The surface that the binder covered on its target, a NusG-like N-terminal domain-containing protein from Collinsella, was built from β-strands, neighbouring loops and short helical stretches, including one near the C-terminus. It offered valine, leucine, isoleucine and proline side chains, interspersed with acidic and basic ones.

Target sequence: MTDNRQGWYAVHVGVGREEAMASRISRVLQGCGLEEAFFPKFEVEQKFHGEWKRVLKPLWPGYIIVATRLPDALVKGCAELSEYAHVVEVGGEPAALVSPAAELVRAWTDPGDRVVSLSTGVKERDNMTVLQGPLVGSEHLIETMNRHKGIAVLGVDGLDGKGRMRIGLRVLPGDKISNIDF

Starting binder, a helical miniprotein of 69 residues: MSAEELFEAFKKMSKKSRKKFLKVLLKALKAYRKYLKKYGGSEEDQREFRELVAIFIEFYEEELEKAEQ

Here is the predicted structure of the unmutated complex.
Amino acid sequence: MTDNRQGWYAVHVGVGREEAMASRISRVLQGCGLEEAFFPKFEVEQKFHGEWKRVLKPLWPGYIIVATRLPDALVKGCAELSEYAHVVEVGGEPAALVSPAAELVRAWTDPGDRVVSLSTGVKERDNMTVLQGPLVGSEHLIETMNRHKGIAVLGVDGLDGKGRMRIGLRVLPGDKISNIDF
Amino acid sequence: MSAEELFEAFKKMSKKSRKKFLKVLLKALKAYRKYLKKYGGSEEDQREFRELVAIFIEFYEEELEKAEQ
Repeated sequence: MTDNRQGWYAVHVGVGREEAMASRISRVLQGCGLEEAFFPKFEVEQKFHGEWKRVLKPLWPGYIIVATRLPDALVKGCAELSEYAHVVEVGGEPAALVSPAAELVRAWTDPGDRVVSLSTGVKERDNMTVLQGPLVGSEHLIETMNRHKGIAVLGVDGLDGKGRMRIGLRVLPGDKISNIDF
Repeated sequence: MSAEELFEAFKKMSKKSRKKFLKVLLKALKAYRKYLKKYGGSEEDQREFRELVAIFIEFYEEELEKAEQ
């Protein structure tokens, strides 16, 4: 058997249907080469009505990831569902994800818990130091920061090809404690 | 001293002293992180670093809440 193409495959589904479709695909393809089907998300801390809350947001709305040894079985299984599910293809064939964004999800999350956890850092003038979370040691990936939304925009294209990958980053204002006027 | 005991002592410090403590702790954490990145450190060192970061964040959050009142 020479068609074992183990890897992660993107599957386009209806926005808002990602969790349900990941579960359904997992059940239908149980024992058919499937290792995992998941909806990747990230944790962000945002302020609502004066209270800080941690919430989960989709990394890429409308996309789930399926880890499988048998992508052709995945295509067939998706085609037999009564609901839209389309395995992303290149040249008419399922294409394993080799993007930097997928590698980051692989590095930053674990099977059964595909949420990129919140990073916490301290910014002093133009210097960002991440102390906690997946961005520890990877500060160079941060391209811009939306501090109002608690989101770091990374210099990595998203899986959907429509923009930069975004994850949660909580920034403590180090300038206020770096005041040397004592 | 336990983390709870340290936190209670921190809260009793003057505002000026709390800010100085956080400044010193942040400097120490940045140096420790640089050391661990360069040399890897033992698993115990990595755990100690994470514990110190947790302490810093908790104390910093307390200071930020007081500043907003």

All structures here were computed, and the effect of each edit was inferred from those predictions rather than measured.

The binder met the target with its second and third helices. From helix 2, Leu22, Lys23 and Leu26 lay against the target, while Lys30 and Arg33 paired with target glutamates. From helix 3, Val53, Phe56, Ile57, Tyr60 and Leu64 covered mostly nonpolar side chains, and Glu61 paired with a target arginine. Each step edited the running best, which was at first the starting design.

Step 1 combined Leu26Tyr, Phe56Ile and Leu64Ala. On the target, Leu26 had rested against Val122, Phe56 against Val122, Leu131 and Ile177, and Leu64 against Pro173. The combination was predicted to diminish binding and was dropped. The binder could no longer be placed reliably. Shrinking two hydrophobic side chains may have left the surface poorly filled, but no single edit could be blamed.

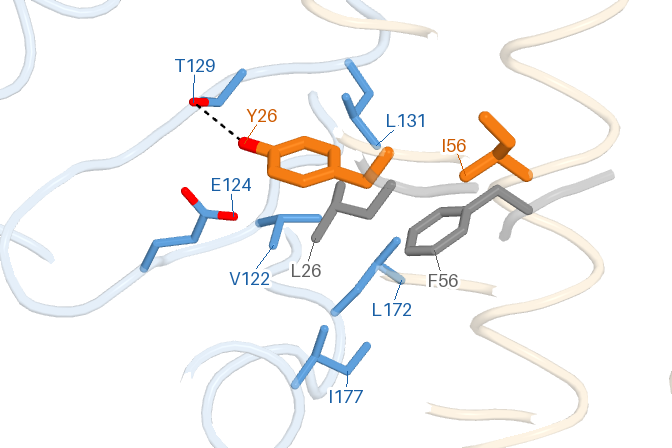
Leu26Tyr and Phe56Ile near target Val122, Leu131 and Ile177, with old side chains in gray, new ones in orange and target residues in blue. In every panel, a dashed line is a polar contact in that particular model; some don't hold up in repeat predictions, and the text doesn't count them.

Step 2 joined Leu26Tyr to Lys30Ile and Glu63Phe. Leu26 had touched the target's Val122, Lys30 had formed a salt bridge with its Glu124, and Glu63 on helix 3 had no stable partner. Predicted binding was about the same, so the starting design remained. Tyr26 reached target Val122, Glu124 and Ile177 and hydrogen-bonded to Glu124, whereas Ile30 only grazed Thr129 and Leu131, and Phe63 found no lasting contact. Binder Lys23 gained target Ile180, but Leu22 lost Ile177 and Phe56 lost Val122. Gains and losses may have cancelled.

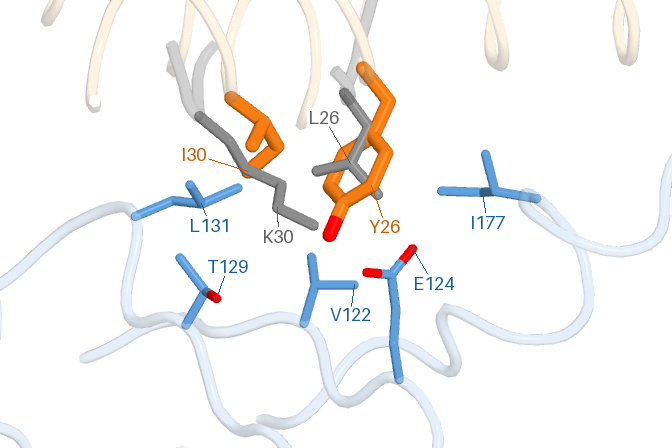
Leu26Tyr and Lys30Ile with target Val122, Glu124, Thr129, Leu131 and Ile177.

Step 3 made Phe56Tyr alone, adding a hydroxyl to the ring that sat on target Val122, Leu131 and Ile177. This was predicted to diminish binding and was not kept. No trustworthy arrangement of the complex emerged. A buried hydroxyl gives up water and needs a hydrogen-bond partner in return, which this nonpolar patch probably did not supply.

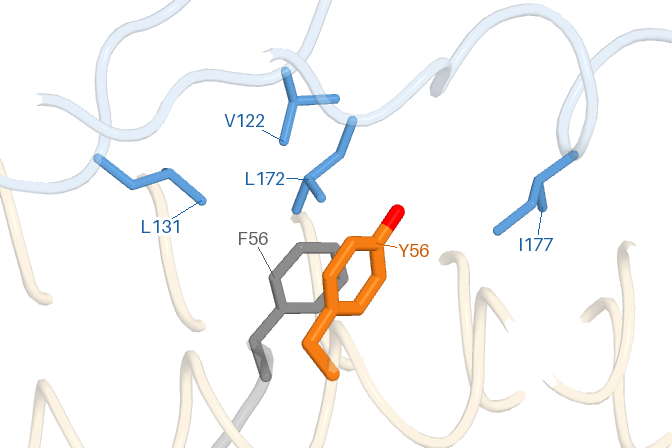
Phe56Tyr among target Val122, Leu131, Leu172 and Ile177.

Step 4 paired Leu26Arg, at the contact with target Val122, with Glu68Asn, at the end of helix 3, where the glutamate had brushed the target's Lys47. The pair was predicted to diminish binding and was set aside. The binder's position became uncertain. A charge placed against valine seemed a likelier cause than the peripheral edit, though the two were not separated.

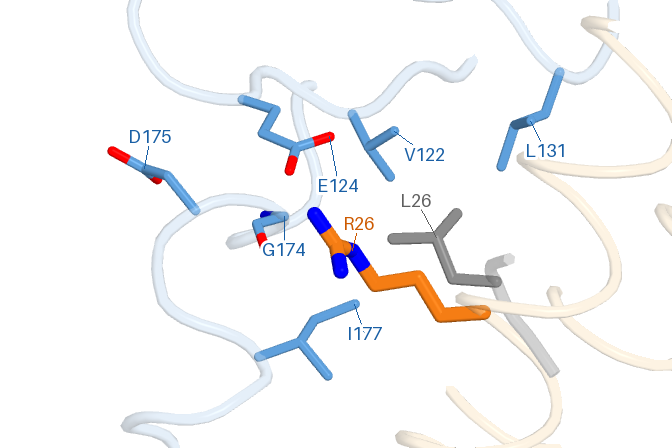
Leu26Arg with target residues including Val122, Glu124, Asp175 and Ile177.

Step 5 was Lys19Ile, at a helix 2 lysine that had only skimmed target Ile177. It left predicted binding essentially unchanged and was not carried forward. The isoleucine did settle against target Ile177 and Ile180, so added hydrophobic contact did not by itself make a better design.

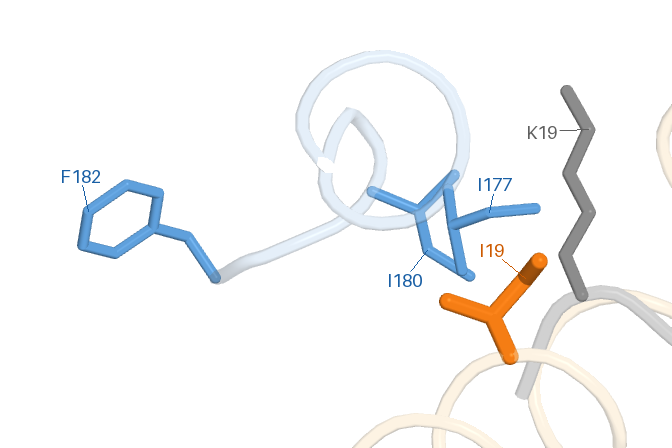
Lys19Ile beside target Ile177, Ile180 and Phe182.

Step 6 shortened two helix 3 side chains with Val53Ala and Glu61Asp. Val53 had leaned on target Leu131, and Glu61 had lain along target Arg170 in a salt bridge. Together the edits were predicted to boost binding greatly, and this design became the running best. Ala53 still touched Leu131, Asp61 kept the salt bridge, and binder Leu29 now met Leu131 too. Shorter side chains may have let the helices seat more snugly, although the share of each edit was unknown.

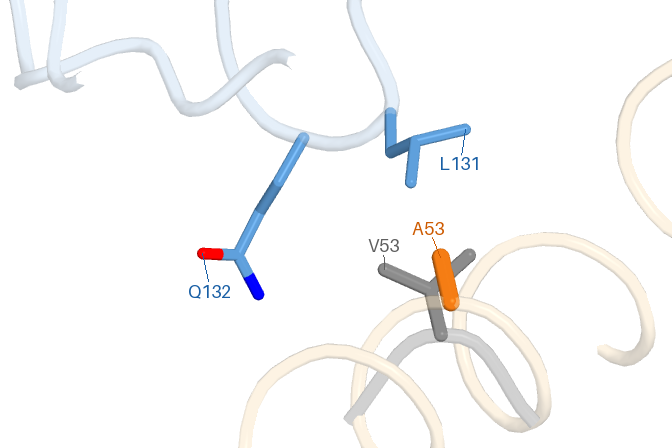
Val53Ala beside target Leu131 and Gln132.

Step 7 introduced Arg33His, Phe49Ile and Asp61Tyr. Arg33 had bonded to the target's Val130 backbone and paired with its Glu139, Phe49 on helix 3 had covered its Leu131, and Asp61 had paired with its Arg170. These edits were predicted to diminish binding sharply and were discarded. No dependable placement remained. Giving up salt bridges on both helices while shrinking an aromatic contact plausibly removed too much at once.

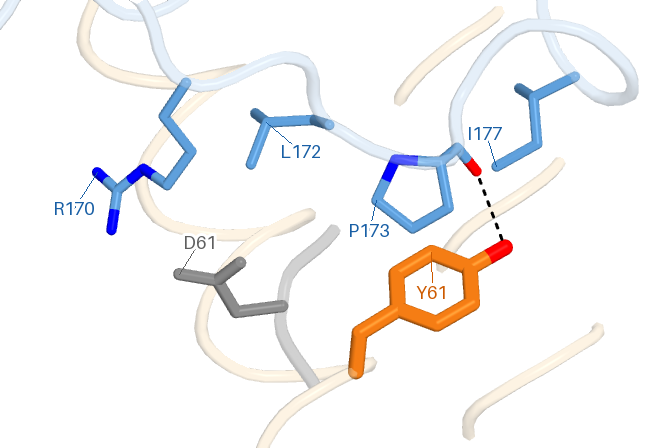
Asp61Tyr with target Arg170, Leu172, Pro173 and Ile177.

Step 8 brought together Leu22Lys, Leu26Phe and Phe56Tyr. Leu22 had touched target Ile177, Leu26 target Val122, and Phe56 both of these and Leu131. The set was predicted to diminish binding, and the running best stood. The binder shifted, with Lys22 scarcely reaching Ile177, Phe26 spreading onto target Glu124 and Thr129, and Tyr56 trading Ile177 for Leu172. Binder Arg33 gained Thr129, but Lys19, Lys20 and Lys23 lost contacts with the target's C-terminal stretch. Given step 3, Tyr56 probably contributed.

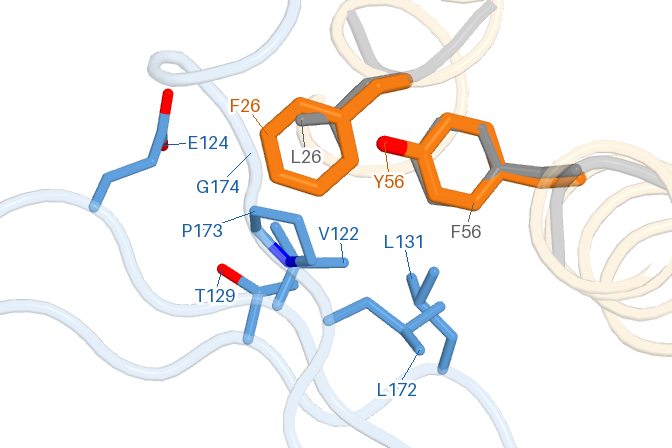
Phe56Tyr and Leu26Phe with target residues including Val122, Glu124, Thr129, Leu131 and Leu172.

Step 9 comprised Lys23Arg, Leu26His and Leu64Asp. Lys23 had lain against target Ile177, Ser178 and Phe182 and hydrogen-bonded to the backbone of Ser178 and Ile180. Leu26 had touched target Val122, and Leu64 had grazed Leu172. The edits were predicted to diminish binding and were left behind. His26 added target Glu124 and Ile177, and Asp64 formed a salt bridge with Lys176, but Arg23 made only faint contact and binder Lys19 lost Ile180. The missing backbone hydrogen bonds may have outweighed the gains.

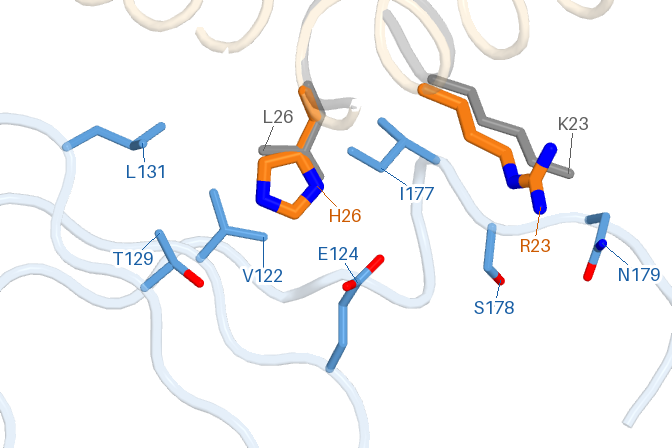
Lys23Arg and Leu26His with target residues including Val122, Glu124, Ile177, Ser178 and Asn179.

Step 10 made Leu29Ala on helix 2 and Ala54Leu on helix 3. Leu29 had pressed on target Leu131, and Ala54 had just reached target Gln132. This exchange was predicted to diminish binding and was not adopted. Leu54 met Gln132 fully, but Ala29 lost touch with the target. The binder moved, its Leu22 passing from target Ile177 to Phe182, its Lys20 leaving Phe182 and its Lys23 losing the bond to Ser178. Either a gap over Leu131 or new bulk at position 54 could have displaced it.

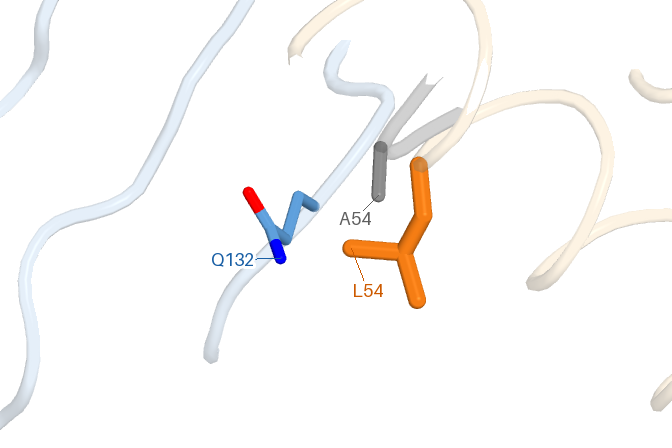
Ala54Leu beside target Gln132.

Step 11 was Lys37Asn, at a helix 2 position with no persistent target contact. The edit was predicted to boost binding and entered the running best. Asn37 hydrogen-bonded to target Glu139, while binder Arg33 gave up its salt bridge there and lay against Thr129. Binder Leu22 lost target Ile177, and Phe56 lost Val122. The short amide apparently suited Glu139 better than the long, flexible lysine had, despite the lysine's complementary charge.

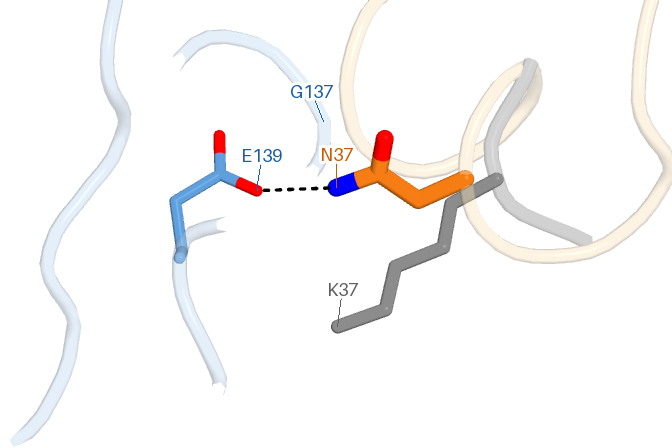
Lys37Asn near target Gly137 and Glu139, with the old binder laid onto the new pose.

Step 12 altered helix 2 with Lys20Val, Lys30Thr and Asn37His. Lys20 had rested on target Phe182, Lys30 had paired with target Glu124 and touched Thr129, and Asn37 had bonded to Glu139. The trio was predicted to diminish binding severely and was dropped. Val20 retained Phe182, Thr30 hardly reached the lysine's former partners, and His37 held no stable contact. Since Asn37 had helped on its own, its removal likely explained part of the fall.

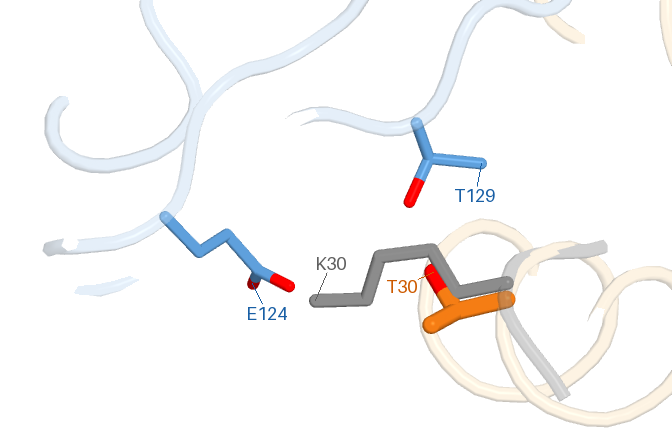
Lys30Thr beside target Glu124 and Thr129.

Step 13 took Lys30Thr again, now with Glu63Trp and Leu64Asp. Lys30 had engaged target Glu124 and Thr129, Glu63 had lacked a steady partner, and Leu64 had leaned on target Lys176. This combination was predicted to boost binding and became the running best. Trp63 lay against target Lys176 and Ile177, Asp64 formed a salt bridge with Lys176, and Thr30 made only glancing contact. Binder Lys19 and Leu22 gained Ile177, and Lys19 bonded to the target's Asn179 backbone. A broad ring and an acid could suit both the hydrocarbon stem and the charged tip of Lys176. Still, Thr30 and Asp64 had each appeared in a poorer design, so the gain could be credited only to the set.

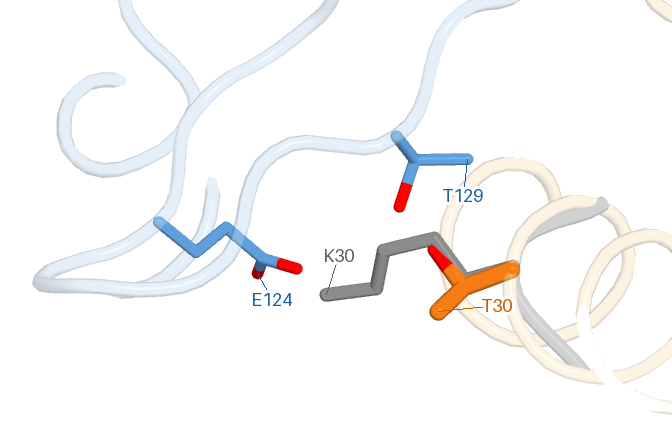
Lys30Thr with target Glu124 and Thr129.

Step 14 made the charge-preserving edits Asp45Glu and Lys66Arg, at helix 3 positions without stable target contacts. Binding was predicted to stay about level, and neither was kept. The new side chains did not engage the target either, which probably explained the indifference.

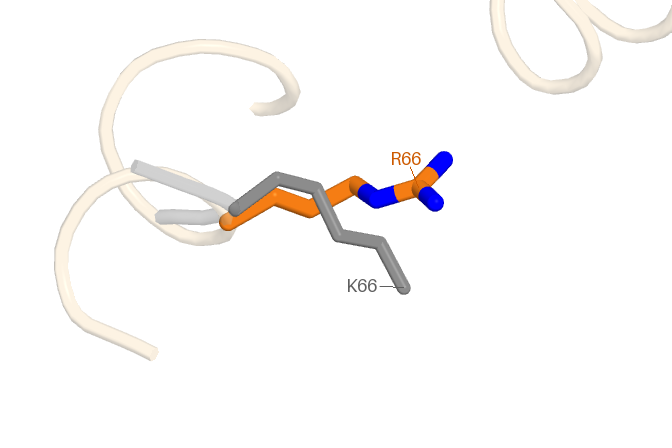
Lys66Arg, with no target residue close enough to be drawn.

Step 15 was Glu58Leu, at another helix 3 residue lacking a regular target partner. Predicted binding hardly moved, and the running best stayed. The leucine also made no lasting contact, so its hydrophobic surface presumably had nothing on the target to cover.

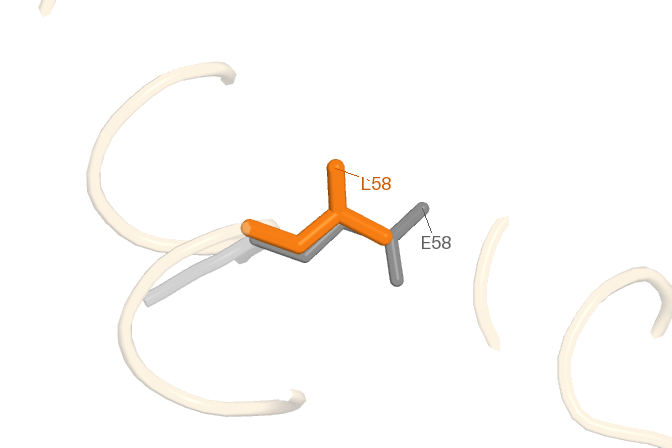
Glu58Leu, with no target residue near enough to appear.

Step 16 paired Arg33Asn with Tyr60Ile. Arg33 had lain across target Thr129 and Val136, while Tyr60 had covered target Leu172, Pro173 and Ile177 and hydrogen-bonded to the Pro173 backbone. The pair was predicted to diminish binding and was not retained. Asn33 kept Thr129 and bonded to target Glu139 but lost Val136. Ile60 kept Leu172 and Ile177 but lost Pro173 altogether. Isoleucine has neither a ring to lay against proline nor a hydroxyl, which may have been the larger cost.

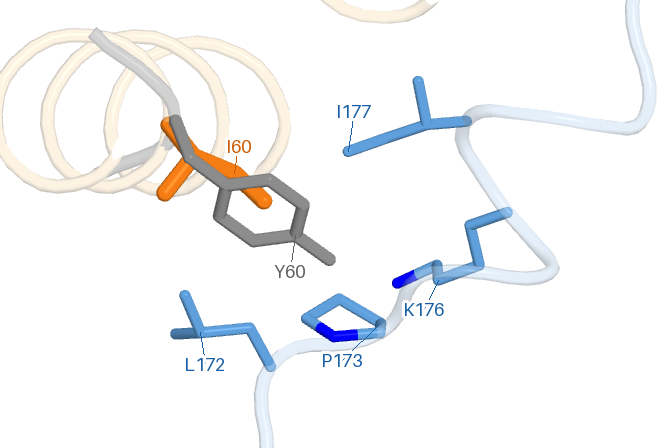
Tyr60Ile with target Leu172, Pro173, Lys176 and Ile177.

Step 17 combined Phe49Leu, at a contact with target Leu131, and Tyr60Arg, at the ring spanning target Leu172, Pro173 and Ile177. These edits were predicted to diminish binding greatly and were discarded. The complex could not be modelled with confidence. A flexible, charged side chain was probably a poor substitute for tyrosine on that nonpolar patch, and the smaller residue at position 49 may have added to the loss.

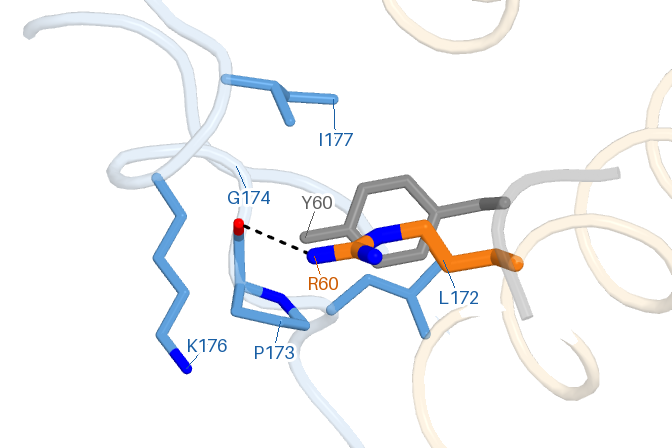
Tyr60Arg with target Leu172, Pro173, Gly174, Lys176 and Ile177.

The best design overall came from step 13 and carried Lys30Thr, Lys37Asn, Val53Ala, Glu61Asp, Glu63Trp and Leu64Asp. Together these were predicted to boost binding greatly over the start, and the interface was modelled with confidence.

Final binder sequence: MSAEELFEAFKKMSKKSRKKFLKVLLKALTAYRKYLNKYGGSEEDQREFRELAAIFIEFYDEWDEKAEQ

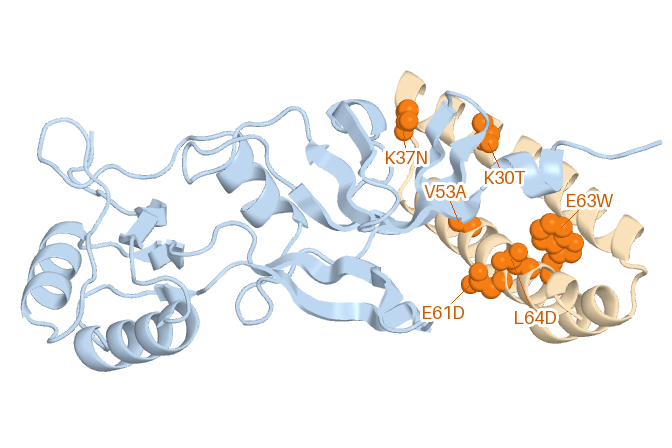
The whole final complex, with the target in pale blue, the binder in pale orange and side chains that differ from the start as orange spheres.

The predictions favored a hydrophobic centre, with binder Leu29, Phe49, Ala53, Phe56 and Ile57 around target Leu131, and binder Leu22, Leu26, Phe56, Tyr60 and Trp63 around target Ile177. Position 56 did better with phenylalanine than with tyrosine, while the tyrosine at position 60 had a backbone partner in target Pro173. Around this centre they favored polar groups of suitable reach: Asn37 for target Glu139, Asp61 for Arg170, Asp64 for Lys176, and lysines at 19 and 23 for the target's C-terminal backbone. Among the gains, only that of Asn37 was isolated. The small residue at 53 came with Asp61, and Trp63 came with Thr30 and Asp64.

The predictions disfavored designs that put positive charge at binder positions 22, 26 or 60, removed the rings at 49, 56 or 60, or replaced Lys23, Leu29 or Asn37, though this evidence came from grouped edits. They were indifferent to the edits at 45, 58 and 66, where neither the old nor the new side chain engaged the target.